# Minibinder interface review: a Bacillota response regulator

The target was a response regulator from Bacillota, possibly a single domain of it.

Target sequence: MKKILLVDDEQSFLQNLDMALSKYFEIYAATGVREAIDILKQNVIDLICSDLYMRDGTGVDLLQEVKKNHRNIPFILLSGIEYNWDIKMAEHYGAIFIPKGEFDLIKQIVTIADL

Starting binder sequence: SARPLSREEFDREFEELRRLREERARRRGRRISEEDRARDPSGYRRFKRFNEDNPEGFRELLAELANE

Modelled complex:
């Protein structure tokens, strides 16, 4: 079972995403960039799904750190904000953006994981 | 591939991006507080690192944002 790291500082969203994905993945959860980096140091993670703006940094900060360590982990960026310079920057790093309101969000995540 | 913009080149382009962002937010009726503008050091850091990681991608992003 593939290991997904979910990163979001909104606990209710994180819990809902965990519940929806738990039949497909072994779930690792973080509420911020620092906790996510700690998990990545201690675990082999197959997919990262991160919110864009959090209290201790952004999903782009996390993405830049992941790429710095020569990791080719697929990276999904989630946001309720769609027209944003950070989203465009993340895409140049190879991240895949999905709006938080997508009705097929779970299906898209599962599809990306099979790549 | 293109070299990273120098610090002076980068600072000039980043200041122009901030100006465009503020101008477009005002046109959309959004308010940007003086504290929000003064407290975006993370944006500067991310764009500066992007310039170093992928200078051509940074130049493409600048061009794309200028055409919005």
């Amino acid at each position: 079972m593939k290991k997904i790291l979910l990163v979001d500082d909104e606990q209710s969203f994180l819990q809902n995403l965990d519940m929806a994905l738990s039949k497909y993945f072994e779930i690792y959860a973080a509420t911020g960039v620092r906790e996510a980096i700690d998990i990545l140091k201690q675990n082999v993670i197959d997919l990262i799904c991160s919110d864009l703006y959090m209290r201790d940094g952004t999903g782009v900060d996390l993405l830049q750190e992941v790429k710095k360590n020569h990791r080719n982990i697929p990276f999904i960026l989630l946001s309720g904000i769609e027209y944003n310079w950070d989203i465009k920057m993340a895409e140049h790093y190879g991240a895949i953006f999905i709006p938080k309101g997508e009705f097929d969000l779970i299906k898209q995540i599962v599809t990306i994981a099979d790549l | 591939s293109a070299r990273p913009l120098s610090r002076e080149e980068f600072d000039r382009e980043f200041e122009e991006l901030r100006r465009l962002r503020e101008e477009r937010a005002r046109r959309r009726g959004r308010r940007i507080s003086e504290e929000d503008r003064a407290r975006d050091p993370s944006g500067y850091r991310r764009f500066k690192r992007f310039n170093e990681d992928n200078p051509e991608g940074f130049r493409e992003l600048l061009a794309e944002l200028a055409n919005e």

All structures and changes in binding described here were computed, and none was checked by measurement.

## Helix 2 and the target's aspartates

The first step was p.Arg46Ile, in the binder's helix 2. Arg46 had formed salt bridges with target Asp61 and Asp86, packed against Val60, Asp61 and Met89, and made a backbone hydrogen bond to Gln64. The modelled interaction got weaker, and the starting design remained the incumbent. Isoleucine kept the backbone bond and touched Thr58, Val60 and Met89, but probably suffered from offering no polar group to an acidic patch.

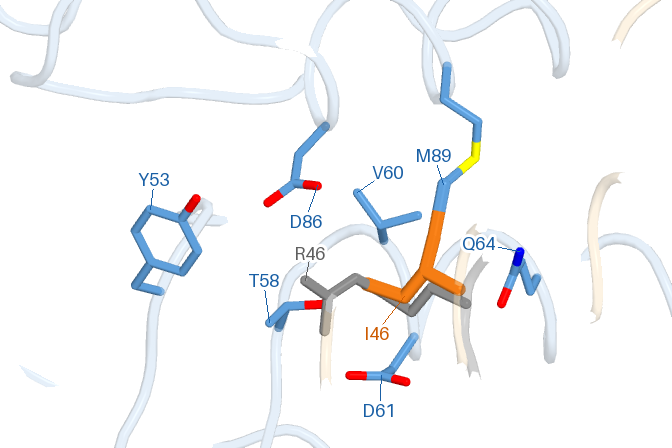
Binder mutation p.Arg46Ile, with the old side chain in gray, the new one in orange and target residues, including Val60, Asp61, Asp86 and Met89, in blue. Dashes in these pictures mark polar contacts in a single prediction; only those that persist from model to model count as bonds in the text.

In the same helix, p.Gly43Arg replaced a glycine that had no steady target contact. The mutation was predicted to be advantageous and was carried forward. Arg43 lay against target Trp85 and formed a salt bridge with Asp86, while binder Arg39 gained contact with target Tyr53. Arginine's long stem and charged tip plausibly suited an aromatic ring next to a carboxylate.

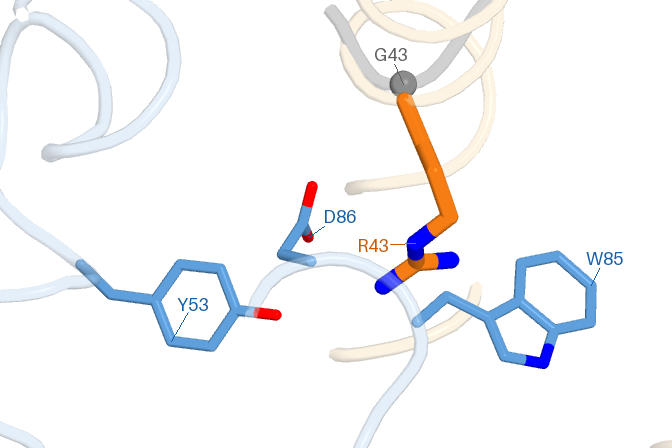
Binder p.Gly43Arg with target Tyr53, Trp85 and Asp86.

## The face around Trp85 and Met89

On helix 3, p.Leu65Tyr altered a leucine that rested on target Trp85. The modelled interface deteriorated, so leucine stayed. Tyrosine still touched Trp85 and binder Glu60 gained contact with target His92, but binder Arg43 lost its bridge to Asp86 and binder Glu64 its hydrogen bond to His92. The larger ring may have shifted the surrounding fit.

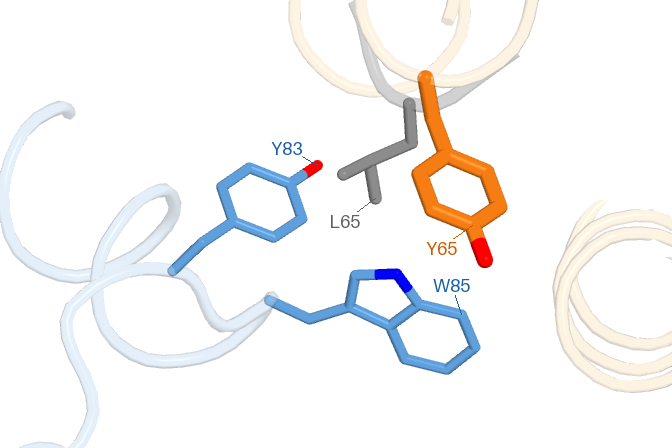
Binder p.Leu65Tyr with target Tyr83 and Trp85.

Phe50, on helix 2, had packed against target Met89, His92 and Tyr93 before the step p.Phe50Val. This variant was predicted to bind far more weakly and was dropped. It could not be placed reliably on the target. Valine, short and branched near the backbone, probably could not reach across this patch.

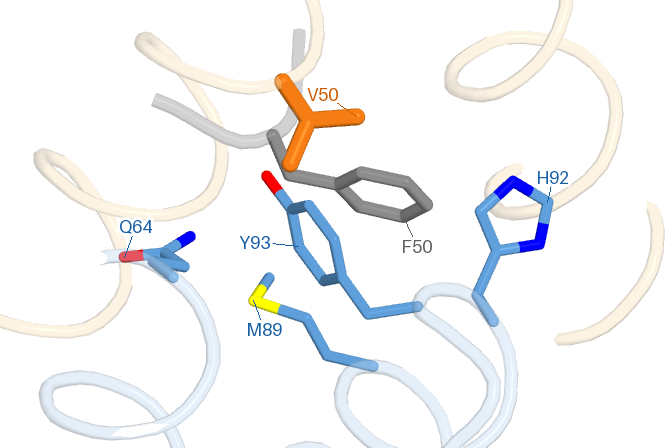
Binder p.Phe50Val with target Gln64, Met89, His92 and Tyr93.

## Helix 1 and the binder's C-terminus

The charge reversal p.Arg27Glu fell on a helix 1 residue with no lasting target contact. It was computed to be favorable, and the variant became the incumbent. Glu27 did not engage the target either, although binder Arg18 now touched target Trp85 and binder Arg43 hydrogen-bonded to target Tyr53. Any benefit was presumably indirect, perhaps from eased repulsion in an arginine-rich stretch of the binder.

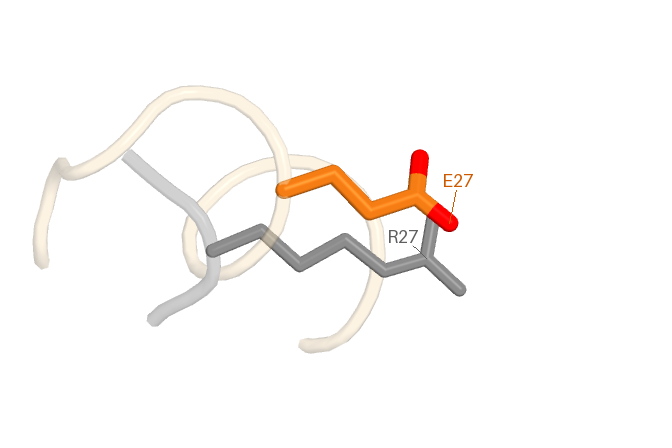
Binder p.Arg27Glu, with no target residue near enough to be drawn.

At the binder's C-terminus, p.Glu68Ala shortened a side chain that had packed against and hydrogen-bonded to target Tyr83. The change was predicted to be tolerated, and the incumbent stood. Alanine made no steady contact, while binder Glu64 picked up a salt bridge with target Lys88, which may have offset the loss.

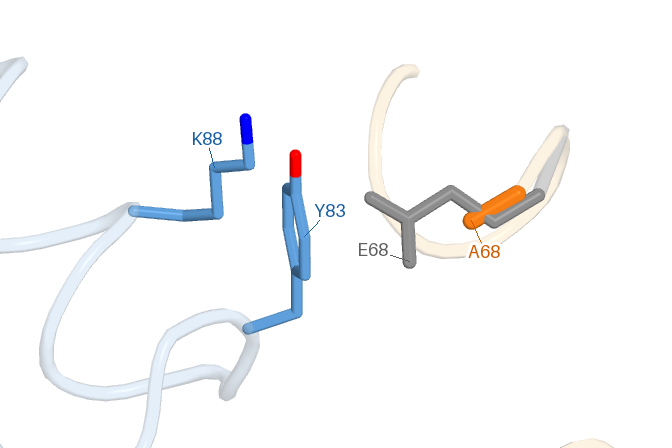
Binder p.Glu68Ala with target Tyr83 and Lys88.

## The pocket by Thr58 and Asp61

Next came p.Arg46Asn. In the incumbent, Arg46 lay against target Thr58, Val60, Asp61, Gln64 and Met89, with salt bridges to Asp61 and Asp86. The variant was predicted to bind more tightly and took over as incumbent. Asn46 hydrogen-bonded to Thr58, Asp61 and Gln64, while keeping the backbone bond to Gln64 and the packing on Val60 and Met89. A compact amide, able to donate and accept hydrogen bonds, seemed to fit better than a long cation.

The surroundings shifted too. Binder Asp36 reached target Tyr83, binder Arg43 left Tyr53 and settled against Asp86, binder Glu68 moved its hydrogen bond from Tyr83 to Asn84, and binder Leu65 left Lys88.

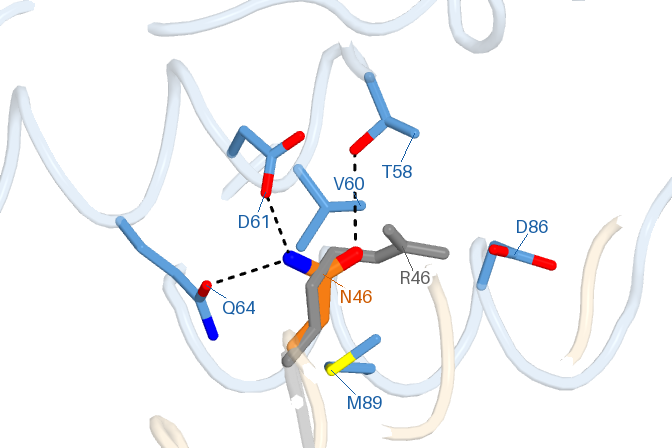
Binder p.Arg46Asn with target Thr58, Val60, Asp61, Gln64, Asp86 and Met89.

With p.Asn46Tyr, an aromatic ring replaced the amide bonded to target Thr58, Asp61 and Gln64. This was predicted to be severely damaging and was not kept. Tyrosine packed in the pocket and hydrogen-bonded to Asp86, but the amide's bonds were gone. Binder Phe14 and Arg18 also left target Trp85, suggesting that the added bulk disturbed the wider fit.

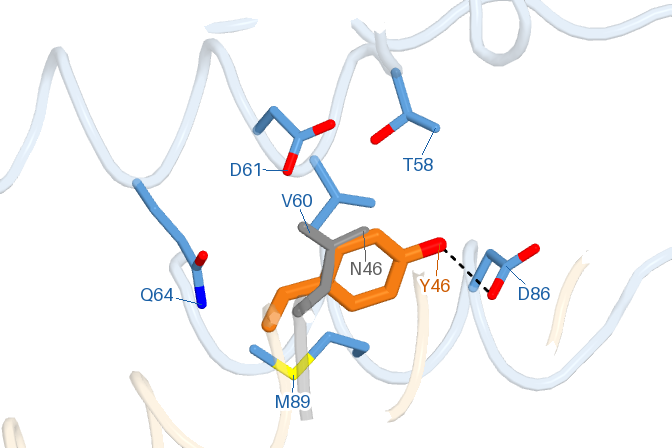
Binder p.Asn46Tyr with target Thr58, Val60, Asp61, Gln64, Asp86 and Met89.

## Around Trp85 and Tyr53

On helix 1, p.Arg18Gln changed a residue that leaned on target Trp85. The modelled interaction was essentially unchanged, and Arg18 was retained. Glutamine only grazed the ring, so this contact probably contributed little.

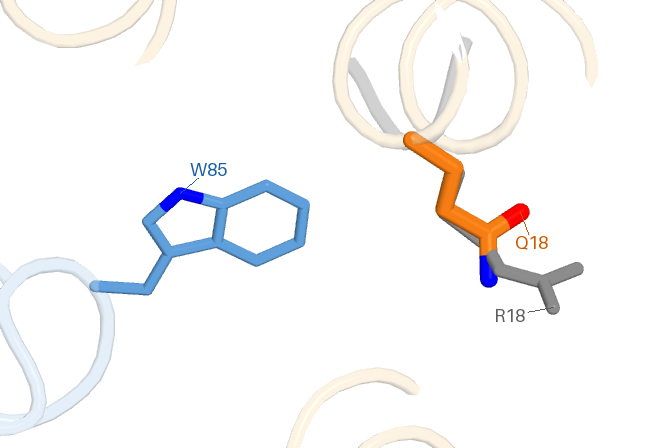
Binder p.Arg18Gln with target Trp85.

The helix 2 step p.Ser42Asp replaced a serine that just brushed target Tyr53 and Thr58. It was computed to be neutral and was not adopted. Aspartate packed against both residues but added no hydrogen bond or salt bridge, and the closer contact alone apparently bought nothing.

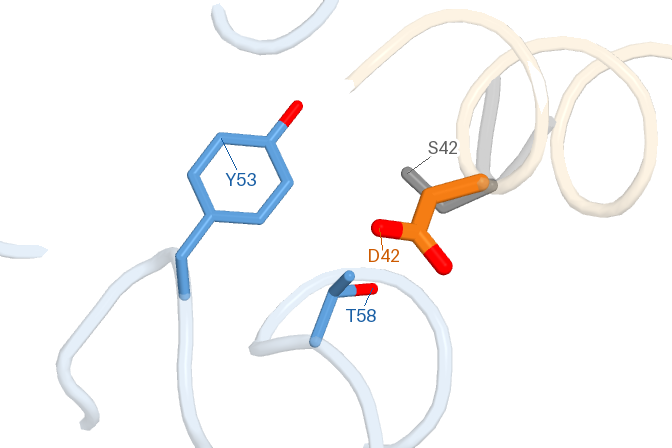
Binder p.Ser42Asp with target Tyr53 and Thr58.

Arg21, another helix 1 residue lying against target Trp85, was the site of p.Arg21Gln. The prediction was for weaker binding, leaving the incumbent in place. Glutamine still touched Trp85 and binder Leu65 regained target Lys88, but binder Phe14 lost Trp85 and binder Arg43 no longer packed on Asp86. A long, positive side chain may suit the electron-rich tryptophan ring better than a neutral amide.

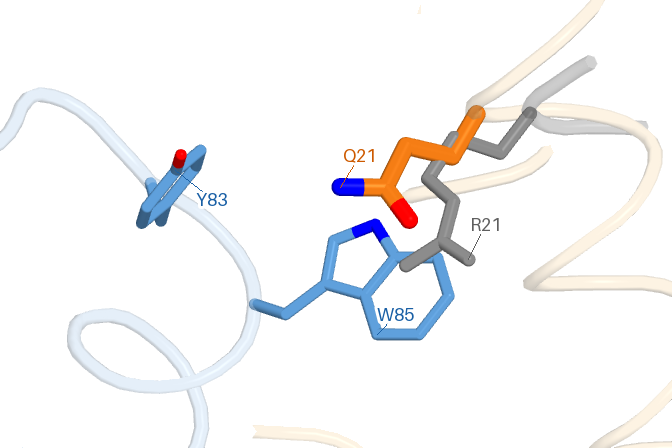
Binder p.Arg21Gln with target Tyr83 and Trp85.

## Helix 2 from Asp61 to Tyr93

The mutation p.Asn46Lys put a positive charge where asparagine had hydrogen-bonded to target Thr58, Asp61 and Gln64. The modelled interface deteriorated sharply, and Asn46 stayed. Lysine formed a salt bridge with Asp61, but binder Arg45 lost its own bridge to that residue, and the amide's bonds disappeared. Charge alone appeared to be a poor substitute for well-placed hydrogen bonds.

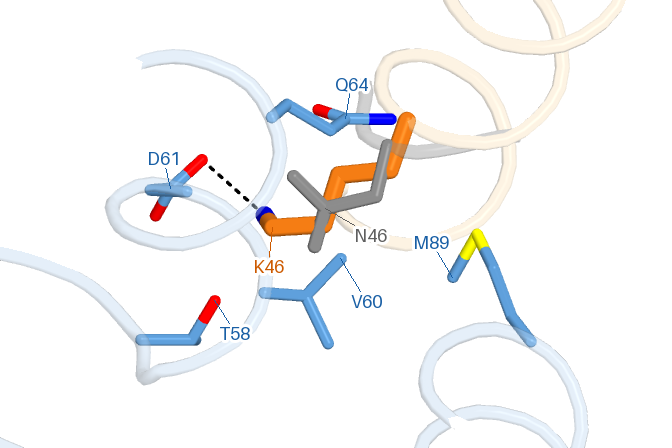
Binder p.Asn46Lys with target Thr58, Val60, Asp61, Gln64 and Met89.

Further along helix 2, p.Asp53Pro removed a side chain that both packed against and hydrogen-bonded to target Tyr93. It was computed to be highly unfavorable and was discarded. No trustworthy binding arrangement emerged. Proline lacks a backbone amide hydrogen and may have distorted the helix, so the lost Tyr93 contact need not have been the cause.

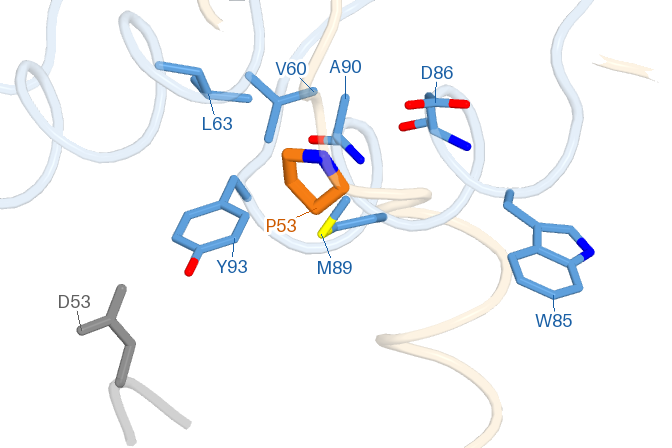
Binder p.Asp53Pro, laid onto the earlier design's pose, with target residues including Val60, Met89 and Tyr93.

## Contacts from Trp85 to His92

The step p.Arg21Lys exchanged the helix 1 arginine on target Trp85 for another long cation. It was predicted to be tolerated, without displacing the incumbent. Lysine kept the contact, although binder Phe14, Asp36 and Glu68 lost interactions with target Trp85, Tyr83 and Asn84, respectively. Set beside the glutamine result, this suggested that charge or reach mattered at position 21, and the Phe14 contact less so.

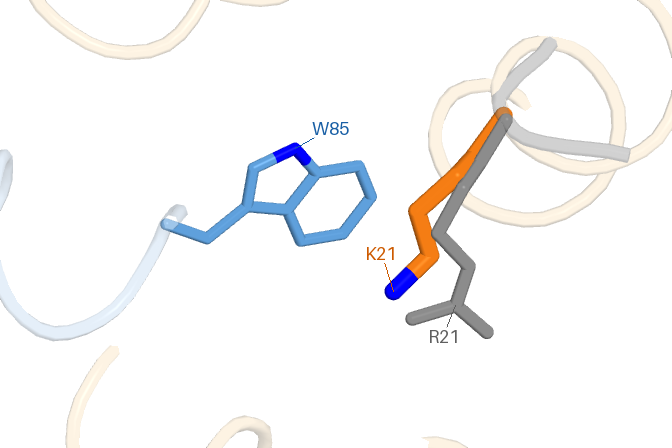
Binder p.Arg21Lys with target Trp85.

In helix 3, p.Leu61Gln made a polar residue of a leucine that packed against target Lys88, Met89 and His92. The modelled interaction got much weaker, so leucine was kept. The variant had no dependable position on the target. Burying an amide there was probably costly, either to the interface or to the binder's own fold.

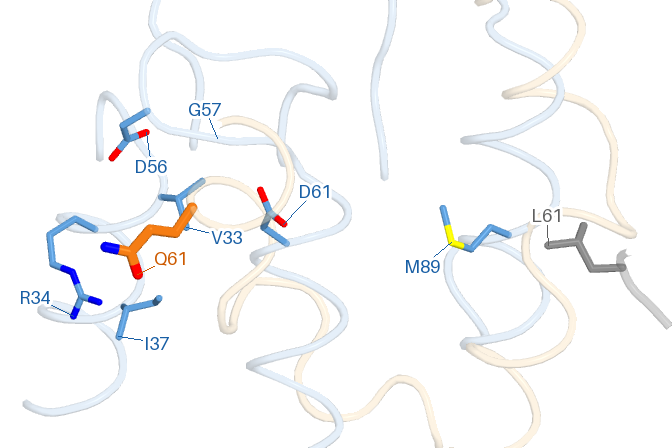
Binder p.Leu61Gln, laid onto the earlier design's pose, with target residues including Val33, Arg34, Asp61 and Met89.

## Helix 2 at Tyr53 and Met89, and the C-terminus

Binder Arg39 had rested against target Tyr53 before p.Arg39Tyr. The variant was predicted to bind much more weakly and was set aside. Tyrosine nevertheless packed against Tyr53, Met54 and Thr58 and hydrogen-bonded to the Met54 backbone. Binder Arg49 gained contact with target Lys68, while binder Asp36 left target Tyr83. These contacts did not explain so large a decline.

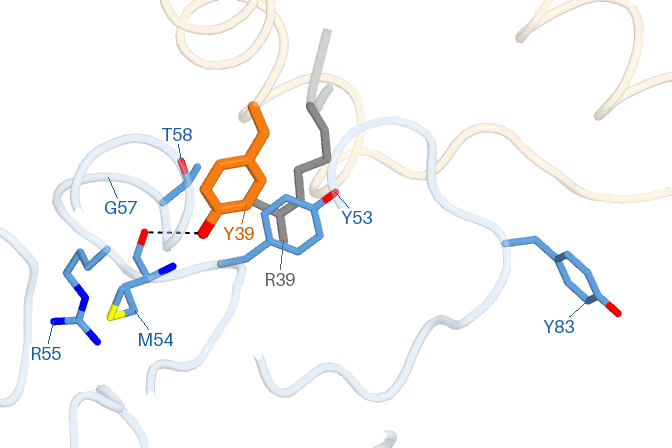
Binder p.Arg39Tyr with target residues including Tyr53, Met54, Thr58 and Tyr83.

With p.Phe50Met, a flexible chain replaced the ring lying on target Met89, His92 and Tyr93. The modelled interface held about level, and the incumbent remained. Methionine touched His92 and Tyr93 but not Met89, and binder Asn46 lost its bond to target Thr58. Given the valine result, the position appeared to need hydrophobic reach more than aromaticity.

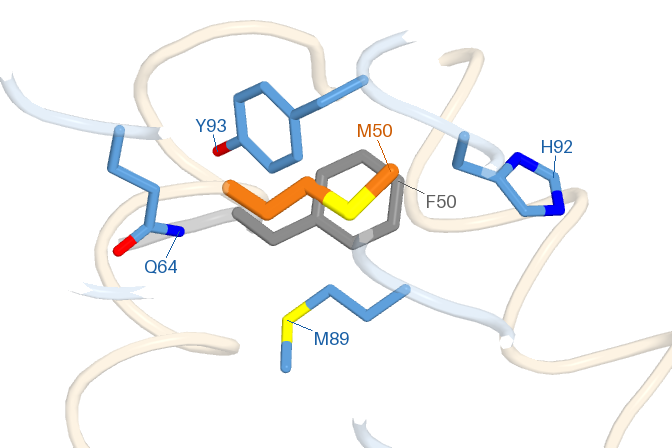
Binder p.Phe50Met with target Gln64, Met89, His92 and Tyr93.

The mutation p.Glu68Gln neutralized the terminal side chain, which by then had a hydrogen bond to target Asn84 and a salt bridge with Lys88. Predicted binding hardly changed, and Glu68 stayed. Glutamine held no steady contact, and binder Phe14 and Asp36 lost theirs. As with alanine, the interactions of this probably mobile end seemed dispensable.

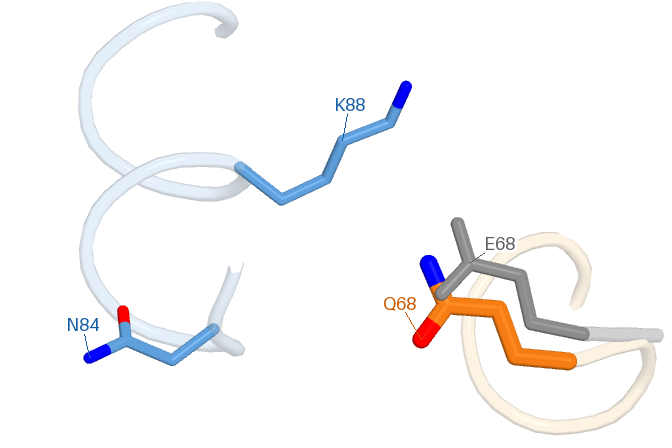
Binder p.Glu68Gln with target Asn84 and Lys88.

## The resulting design

The best design was p.Arg27Glu/p.Gly43Arg/p.Arg46Asn. It was predicted to bind far more tightly than the starting design, through a confidently modelled interface.

Final binder sequence: SARPLSREEFDREFEELRRLREERARERGRRISEEDRARDPSRYRNFKRFNEDNPEGFRELLAELANE

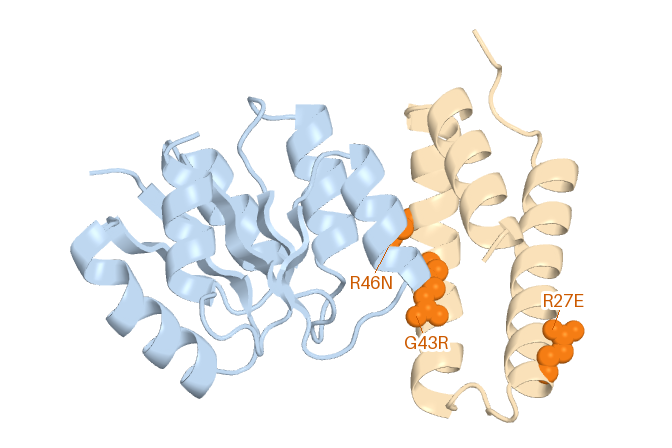
The whole final complex, with the target in pale blue, the binder in pale orange and the side chains that differ from the start as orange spheres.

## What the target wants from a binder

The predictions favored hydrophobic cover for the target surface formed by Met89, His92 and Tyr93, with a long nonpolar side chain at binder position 50 (phenylalanine or methionine) and leucine at 61. Around target Trp85, they favored a long cation at binder position 21, leucine over tyrosine at 65, and arginine at 43, which also reached Asp86. Binder Leu17 and Phe47 lined this ring too but were never varied.

The pocket by target Thr58, Asp61 and Gln64 was best served in the models by a compact amide at binder position 46. Asparagine outperformed arginine there, while isoleucine, tyrosine and lysine were each unfavorable. Away from the interface, glutamate was preferred to arginine at 27, and positions 18, 42 and 68 tolerated the mutations tried.

The predictions argued against a short side chain at binder position 50, a polar one at 61, proline at 53 and tyrosine at 39. Extra contacts alone were no guide to a better modelled interface.